# Minibinder design against a Caldilineaceae aspartyl protease family protein

The target is an aspartyl protease family protein from a Caldilineaceae bacterium, possibly a single domain of it.

Target sequence: MRSSSFQYSHTIYPPAPIAKFIVRGPQAEETLNGLLDSGSDATMIPLSILVQIGARFQSTDRIRTVGGGIQDVALYLVAIQIAGHNLYGIEAVATEYEDEIIIGRDVLNHLITILDGINSMTEIS

Starting binder sequence: MRVVSARAVARENGRYWSLRVRLDGEEFLVIARATPESRRRRRFEATFFAPPRLELVELRVEIER

Predicted complex (target, then binder):
Amino acid sequence: MRSSSFQYSHTIYPPAPIAKFIVRGPQAEETLNGLLDSGSDATMIPLSILVQIGARFQSTDRIRTVGGGIQDVALYLVAIQIAGHNLYGIEAVATEYEDEIIIGRDVLNHLITILDGINSMTEIS
Amino acid sequence: MRVVSARAVARENGRYWSLRVRLDGEEFLVIARATPESRRRRRFEATFFAPPRLELVELRVEIER
């Protein structure tokens, strides 16, 4: 099986694992770099992007944050393409922060992900 | 909106069902919220944007075996 490789982001300190992915809706798609975050229940995408692609508001829900807190969030229906995988039916959390792009376990649990901190590289297959 | 009934092979993945769904001769990996009811009944409804036009599809799912 072929894999995709990504360099860690050095605009985040300490350097953090990111991956390039495409978020797709009926009106448009966007290529994004997202933080690979196995501590997040859900993928998070800026609301401005969700609106631009025509993502559909589905519901509100509660999610658990890494620190153990619970947040009320708005969920939007998207499709995600990452490392040659197409995932449909993803309910992304809308965030108000334009630079908060998180790839959560809703996506990660369908992939094999290697975080190579020694070489500052991510490999996804 | 297109409504489709499907029998699916599914894997429960915490808060989600991971469904392999065949539609129009093509197989899709569809993620759906897992609720206590869906776990108990192994039937539920899921919604996704289906390629190529990303039109909205409602699946009425029955999980195999």
């Amino acid at each position: 099986m072929r894999s995709s490789s990504f360099q860690y982001s050095h605009t985040i300190y300490p350097p953090a694992p990111i991956a390039k992915f495409i978020v797709r809706g009926p009106q448009a798609e966007e290529t994004l770099n997202g933080l690979l975050d196995s501590g997040s229940d859900a993928t998070m995408i800026p609301l401005s992007i969700l609106v631009q692609i025509g993502a559909r508001f589905q519901s509100t829900d509660r999610i658990r944050t890494v620190g153990g807190g619970i947040q009320d969030v708005a969920l939007y229906l998207v499709a995600i393409q990452i490392a040659g995988h197409n995932l449909y039916g993803i309910e992304a959390v809308a965030t108000e922060y334009e630079d908060e792009i998180i790839i959560g376990r809703d996506v990660l649990n369908h992939l094999i992900t290697i975080l190579d901190g020694i070489n500052s590289m991510t490999e996804i297959s | 909106m297109r409504v489709v009934s499907a029998r699916a092979v599914a894997r429960e993945n915490g808060r989600y069902w991971s469904l392999r769904v065949r539609l129009d001769g093509e197989e899709f990996l569809v993620i759906a919220r897992a609720t206590p009811e869906s776990r108990r009944r192994r039937r539920f409804e899921a919604t996704f944007f289906a390629p190529p036009r990303l039109e909205l599809v409602e699946l009425r799912v029955e999980i195999e075996r």

All structures and binding changes described here are computational predictions, not experimental observations.

## Around the target's Asn109, Leu77 and Tyr88

Trial 1 makes two replacements in the binder, Asn13→Ser and Thr47→Pro. Asn13, on strand 2, hydrogen-bonds to the target's Asn109, while Thr47, on strand 5, rests against its Leu77. The pair is predicted to be very damaging, and no reliable binding arrangement emerges. Proline lacks a backbone NH and fits strands poorly, making it the likelier cause.

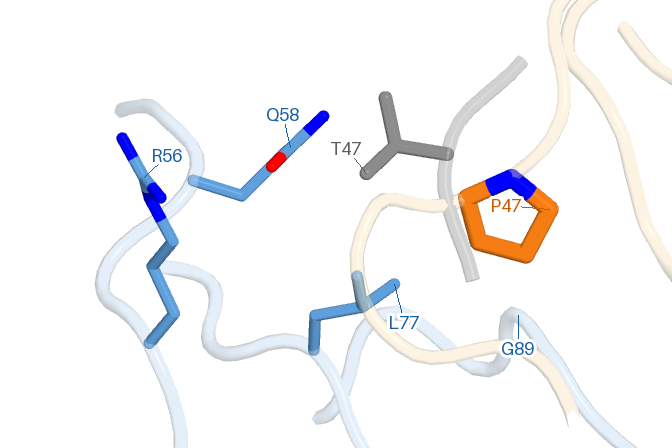
Thr47→Pro near the target's Arg56, Gln58 and Leu77, with the old side chain gray, the new one orange and target residues blue. In every panel, a dashed line is a polar contact in that particular model; only those that persist from model to model count as bonds in the text.

Trial 2 combines Asn13→Ser with Phe28→Tyr on strand 4, where the phenylalanine lies against the target's Tyr88. These are predicted to be tolerated. Serine still hydrogen-bonds to Asn109 and tyrosine still meets Tyr88, so both roles seem preserved. The parent sequence, the best design so far, stays unchanged.

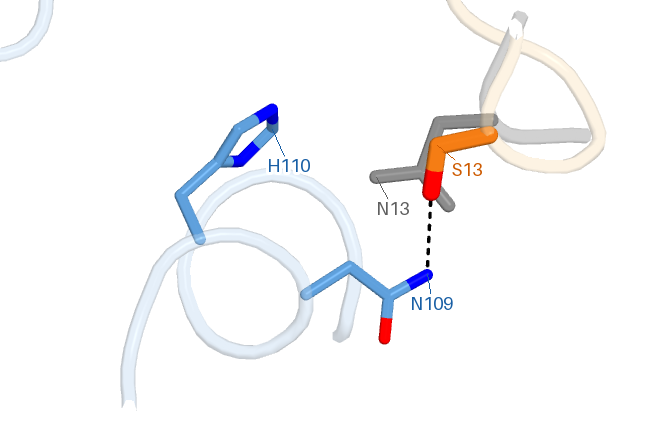
Asn13→Ser beside the target's Asn109 and His110.

Trial 3 alters a binder loop through Pro51→Lys and Arg53→Asp. Pro51 contacts the target's Tyr88, and Arg53 only grazes its Pro26. The calculation strongly disfavors the result. Lys51 sits near the target's Arg24, Asp53 finds no lasting partner, and hydrogen bonds to Asn109 and His110 disappear. Charge repulsion and the loss of proline's rigidity may both contribute.

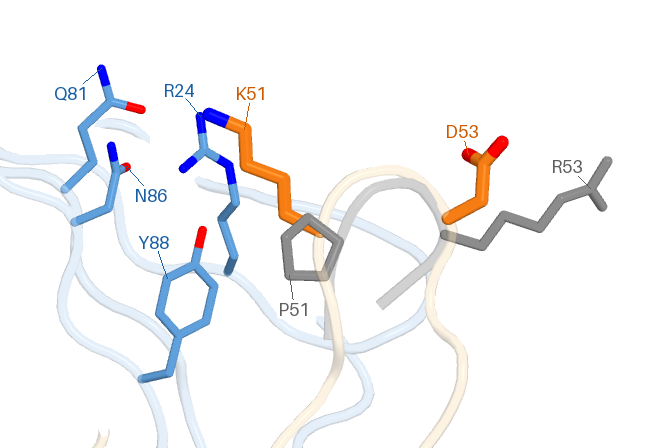
Pro51→Lys and Arg53→Asp with the target's Arg24, Asn86 and Tyr88.

Trial 4 introduces Arg33→Glu on strand 4 and Phe48→Glu on strand 5. Arg33 forms a salt bridge with the target's Glu91, and Phe48 leans on its Tyr88. The change is predicted to be severely harmful, leaving the binder without a dependable placement. Either replacement could be responsible, since one turns attraction into likely repulsion and the other puts a charge at an aromatic contact.

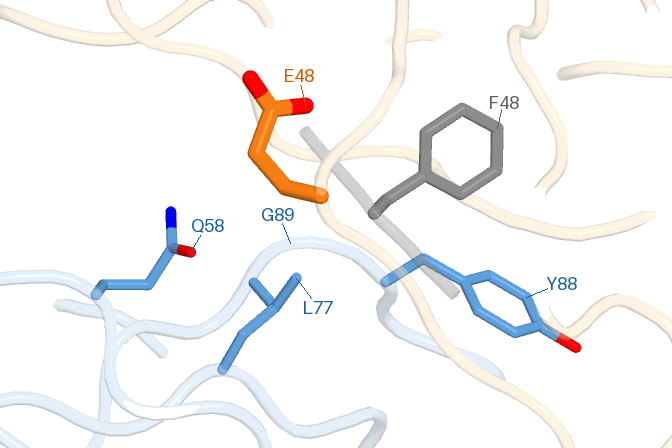
Phe48→Glu near the target's Leu77, Tyr88 and Gly89.

In trial 5, Asn13→Ser at the Asn109 contact accompanies Thr47→Arg at the Leu77 contact. The combination is predicted to be harmless but no improvement, so the parent sequence stands. Ser13 keeps its hydrogen bond, although binder Arg11 loses one to the Asn109 backbone. Arg47 approaches the target's Arg56, perhaps at little cost because long, flexible side chains can keep their charges solvated.

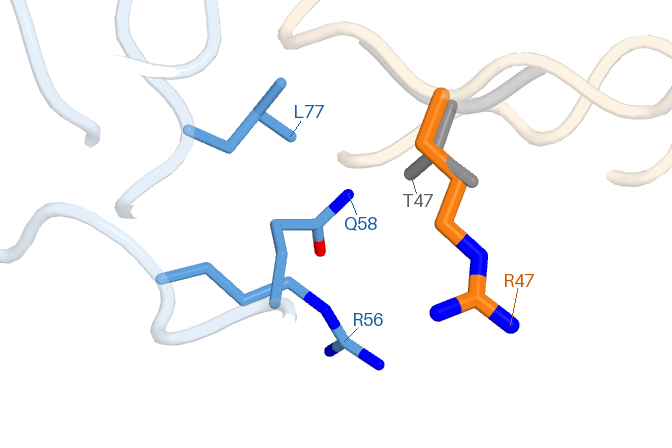
Thr47→Arg beside the target's Arg56, Gln58 and Leu77.

Trial 6 makes Phe28→Tyr and Val30→Trp, both at strand 4 positions touching the target's Tyr88. This is predicted to be highly damaging, and no credible complex forms. Because Tyr28 is tolerated in trial 2, suspicion falls on tryptophan, which may be too bulky for the space valine fills.

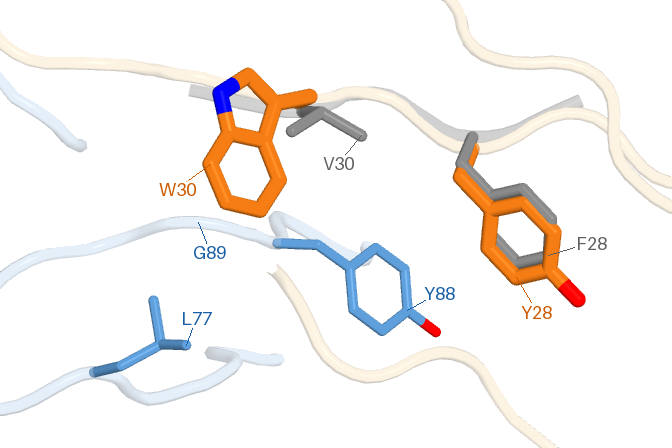
Val30→Trp and Phe28→Tyr near the target's Leu77, Tyr88 and Gly89.

## The target's Pro26 loop and neighboring strands

Trial 7 pairs Ser5→Asp with Leu54→Gly. Ser5, on strand 1, has no persistent target contact, whereas Leu54, on strand 6, presses against the target's Arg24 and Gly25. The pair is predicted to be advantageous and enters the parent sequence. Asp5 remains uninvolved, and Gly54 just brushes Pro26 and Gln27. The backbone of binder Arg53 gains a hydrogen bond to Gln27, while Arg11 loses its bond to Asn109. Removing leucine may let the binder settle against this loop, though the replacements are not tested separately.

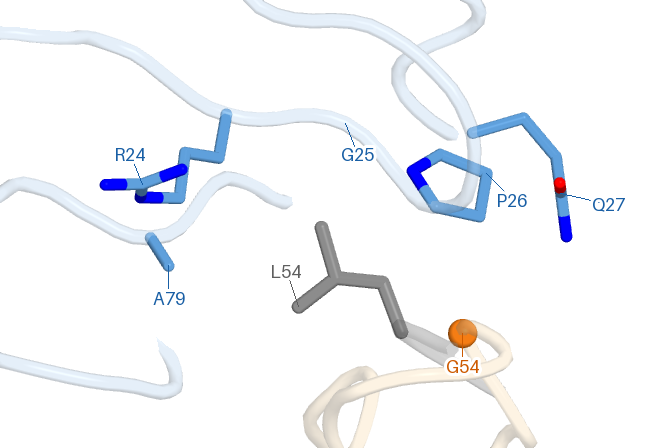
Leu54→Gly beside the target's Arg24, Gly25, Pro26 and Gln27.

Trial 8 tests Val3→Thr, at a strand 1 position with no regular target contact, with Thr47→Pro at the Leu77 contact. The calculation heavily disfavors it and again finds no trustworthy arrangement. Pro47 is shared with trial 1, strengthening the inference that it disrupts strand 5.

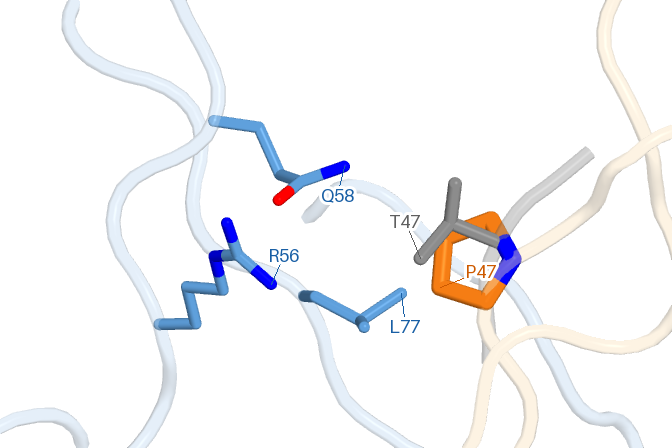
Thr47→Pro with the target's Arg56, Gln58 and Leu77.

Trial 9 makes Arg15→Gln, Phe28→His, Thr47→Ala and Phe49→Met. Arg15, in a loop, forms a salt bridge with the target's Asp41. Phe28 touches Tyr88, Thr47 touches Leu77, and Phe49, on strand 5, spans Pro26, Arg56 and Leu77. The set is predicted to be very harmful. His28 retains its contact, but Gln15 disengages, Ala47 scarcely reaches the target, Met49 loses Arg56, and the bond to Gln27 goes. These losses probably add up.

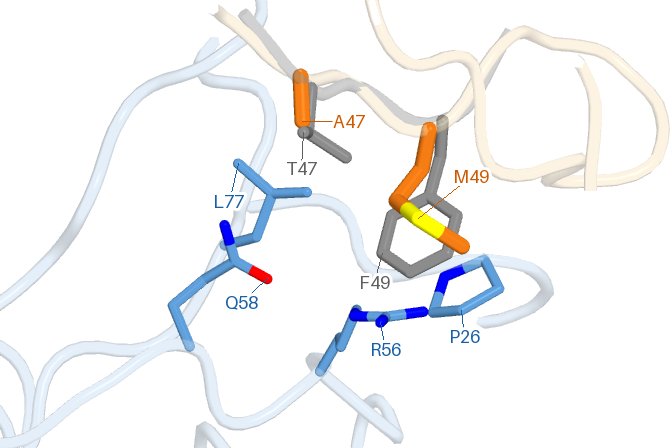
Phe49→Met and Thr47→Ala near the target's Pro26, Arg56 and Leu77.

Trial 10 brings Asn13→Tyr, Leu29→Tyr, Ile31→Met and Leu56→Lys. Asn13 rests on the target's Asn109, and Leu56, on strand 6, on its Arg56. On strand 4, Leu29 and Ile31 both make backbone hydrogen bonds with Tyr88 and touch Leu87, with Ile31 also reaching Ile90 and His110. A strongly damaging effect is predicted. The binder shifts, keeping its Tyr88 pairing and gaining bonds to Asn86, Ser59 and Glu91, but losing its hold on Asp41. Met31 leaves Ile90, Tyr13 makes only glancing contact, and Lys56 disengages. The new side chains may fit only in a poorer position overall.

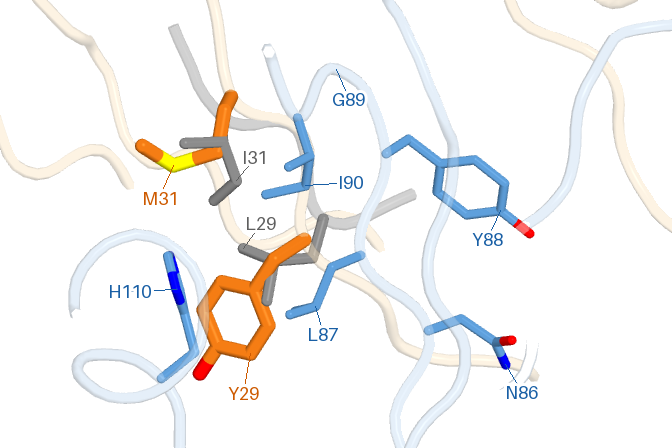
Ile31→Met and Leu29→Tyr along the target's Leu87, Tyr88, Ile90 and His110.

## The target's Gln27, Arg56 and Asp41 contacts

Trial 11 combines Asn13→Ser, Leu19→Val, Phe28→Tyr and Arg53→Asp. Asn13 and Phe28 touch the target's Asn109 and Tyr88, the Arg53 backbone bonds to Gln27, and Leu19, on strand 3, has no stable target contact. Together they are predicted to be helpful, and all four join the parent sequence. Ser13 hydrogen-bonds to Asn109, while the other positions behave as before. Since Ser13 and Tyr28 bring no gain in trial 2, the contacts do not readily explain this one.

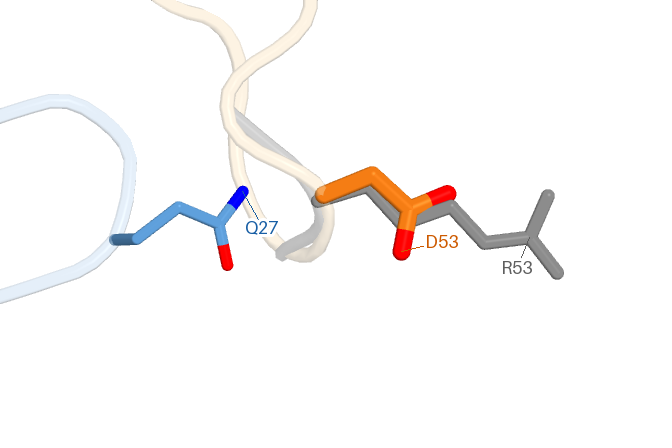
Arg53→Asp beside the target's Gln27.

Trial 12 makes Phe48→Pro, where the ring meets the target's Tyr88, and Asp53→Arg, where the backbone bonds to Gln27. These are sharply disfavored by the calculation. The binder moves, and although Pro48 makes a backbone hydrogen bond to Tyr88 and contacts form with Asn86 and Glu91, bonds to Gln27, Asp41 and Asn109 are lost. Earlier parent sequences accommodate Arg53, so a strand proline replacing an aromatic ring is the more plausible cause.

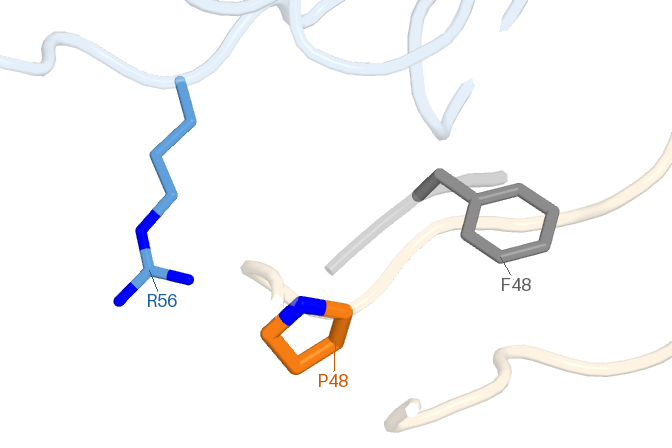
Phe48→Pro near the target's Arg56, with the old binder laid onto the new pose.

Trial 13 introduces Arg15→Ile, Tyr28→Asn, Ile31→Thr and Phe48→Val. Arg15 here forms salt bridges with the target's Asp41 and Asp61. Tyr28 and Phe48 contact Tyr88, and Ile31 pairs with its backbone while touching Ile90 and His110. The outcome is predicted to be severely damaging, with no convincing bound structure. Removing a charge, two rings and a hydrophobic contact probably costs too much, but their shares cannot be separated.

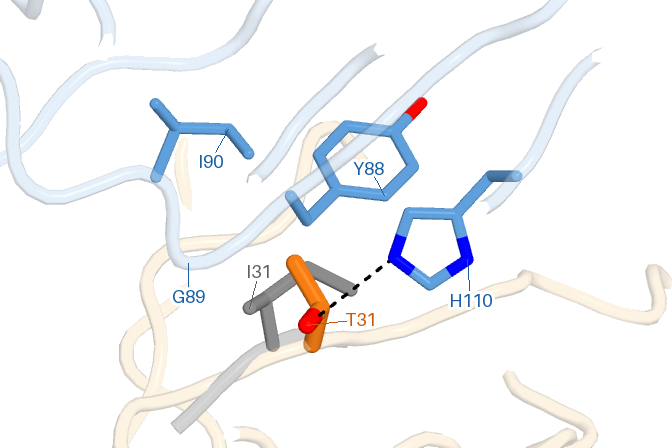
Ile31→Thr near the target's Tyr88, Ile90 and His110.

Trial 14 makes Thr47→Arg and Phe49→Tyr on strand 5. Both old residues touch the target's Leu77, and Phe49 also reaches Pro26 and Arg56. The calculation favors the pair, which is carried into the parent sequence. Tyr49 keeps those contacts, adds Gly25, and hydrogen-bonds to the backbones of Arg56 and Leu77. Arg47 again lies near the like-charged Arg56, and binder Arg15 loses its bridge to Asp61. As Arg47 brings no gain in trial 5, tyrosine's hydroxyl is the likelier source of improvement.

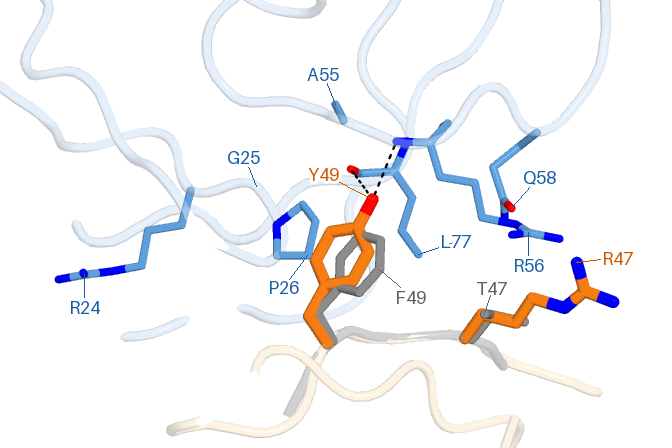
Phe49→Tyr and Thr47→Arg among the target's Gly25, Pro26, Arg56 and Leu77.

Trial 15 tests Arg15→Lys, at the salt bridge to the target's Asp41, with Gly54→Phe, where glycine skims Pro26 and Gln27. This is predicted to be harmful. Lys15 keeps the bridge, and Phe54 lies against Arg24 and Pro26. However, binder Tyr49 loses its Gly25 contact and its bond to Leu77, and Arg11 loses a bond to His110. The added ring may push the binder away from the loop.

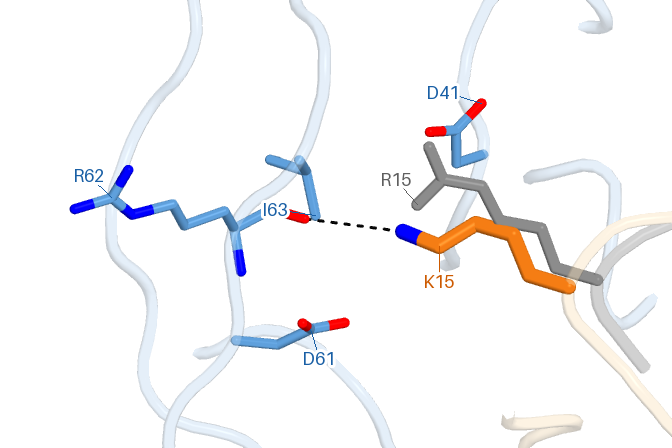
Arg15→Lys near the target's Asp41 and Asp61.

Trial 16 again makes Arg15→Lys at the Asp41 contact, now with Asp53→Asn at the Gln27 contact. Both together are predicted to be tolerated, leaving the parent sequence in place. The salt bridge and backbone hydrogen bond survive, suggesting that position 53 needs no negative charge and that Phe54 is the main liability in trial 15.

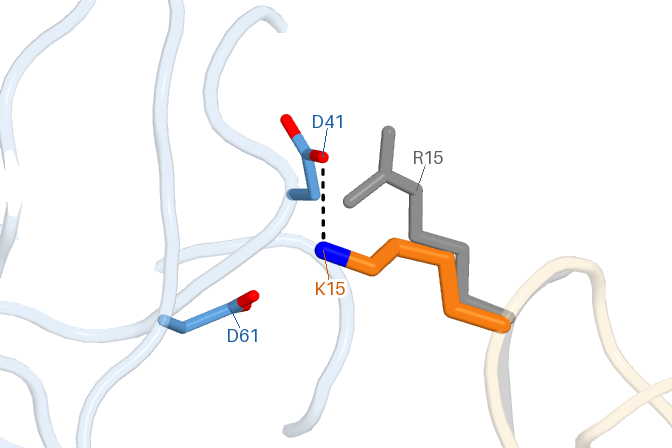
Arg15→Lys with the target's Asp41 and Asp61.

## The whole interface

The best design comes from trial 14 and is predicted to bind far better than the start, with a confidently modelled interface. It carries Ser5→Asp, Asn13→Ser, Leu19→Val, Phe28→Tyr, Thr47→Arg, Phe49→Tyr, Arg53→Asp and Leu54→Gly.

Final binder sequence: MRVVDARAVARESGRYWSVRVRLDGEEYLVIARATPESRRRRRFEARFYAPPDGELVELRVEIER

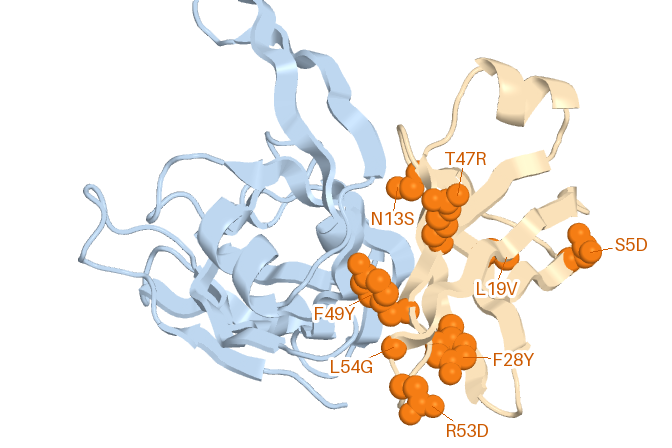
The final complex, with the target pale blue, the binder pale orange and side chains that differ from the start as orange spheres.

The predictions favor a binder built around the target's Tyr88. Leu29 and Ile31 pair with its backbone and offer aliphatic side chains to Leu87, Ile90 and His110. Aromatic rings at binder positions 28 and 48, a compact Val30 and Pro51 surround its side chain. Nearby, tyrosine at 49 combines packing with hydrogen bonds to the target backbone, and glycine at 54 appears to leave room for the Gln27 contact.

At the edges, the favored designs keep arginine or lysine at 15 for the target's Asp41, Arg33 for Glu91, a small polar residue at 13 for Asn109, and Leu56 against Arg56. Arg11 and Tyr16 add hydrogen bonds to Asn109, His110 and Asp41. Although the evidence comes from combined replacements, the predictions argue against proline at 47 or 48, bulky side chains at 30 or 54, lysine at 51, and acidic residues at 33 or 48.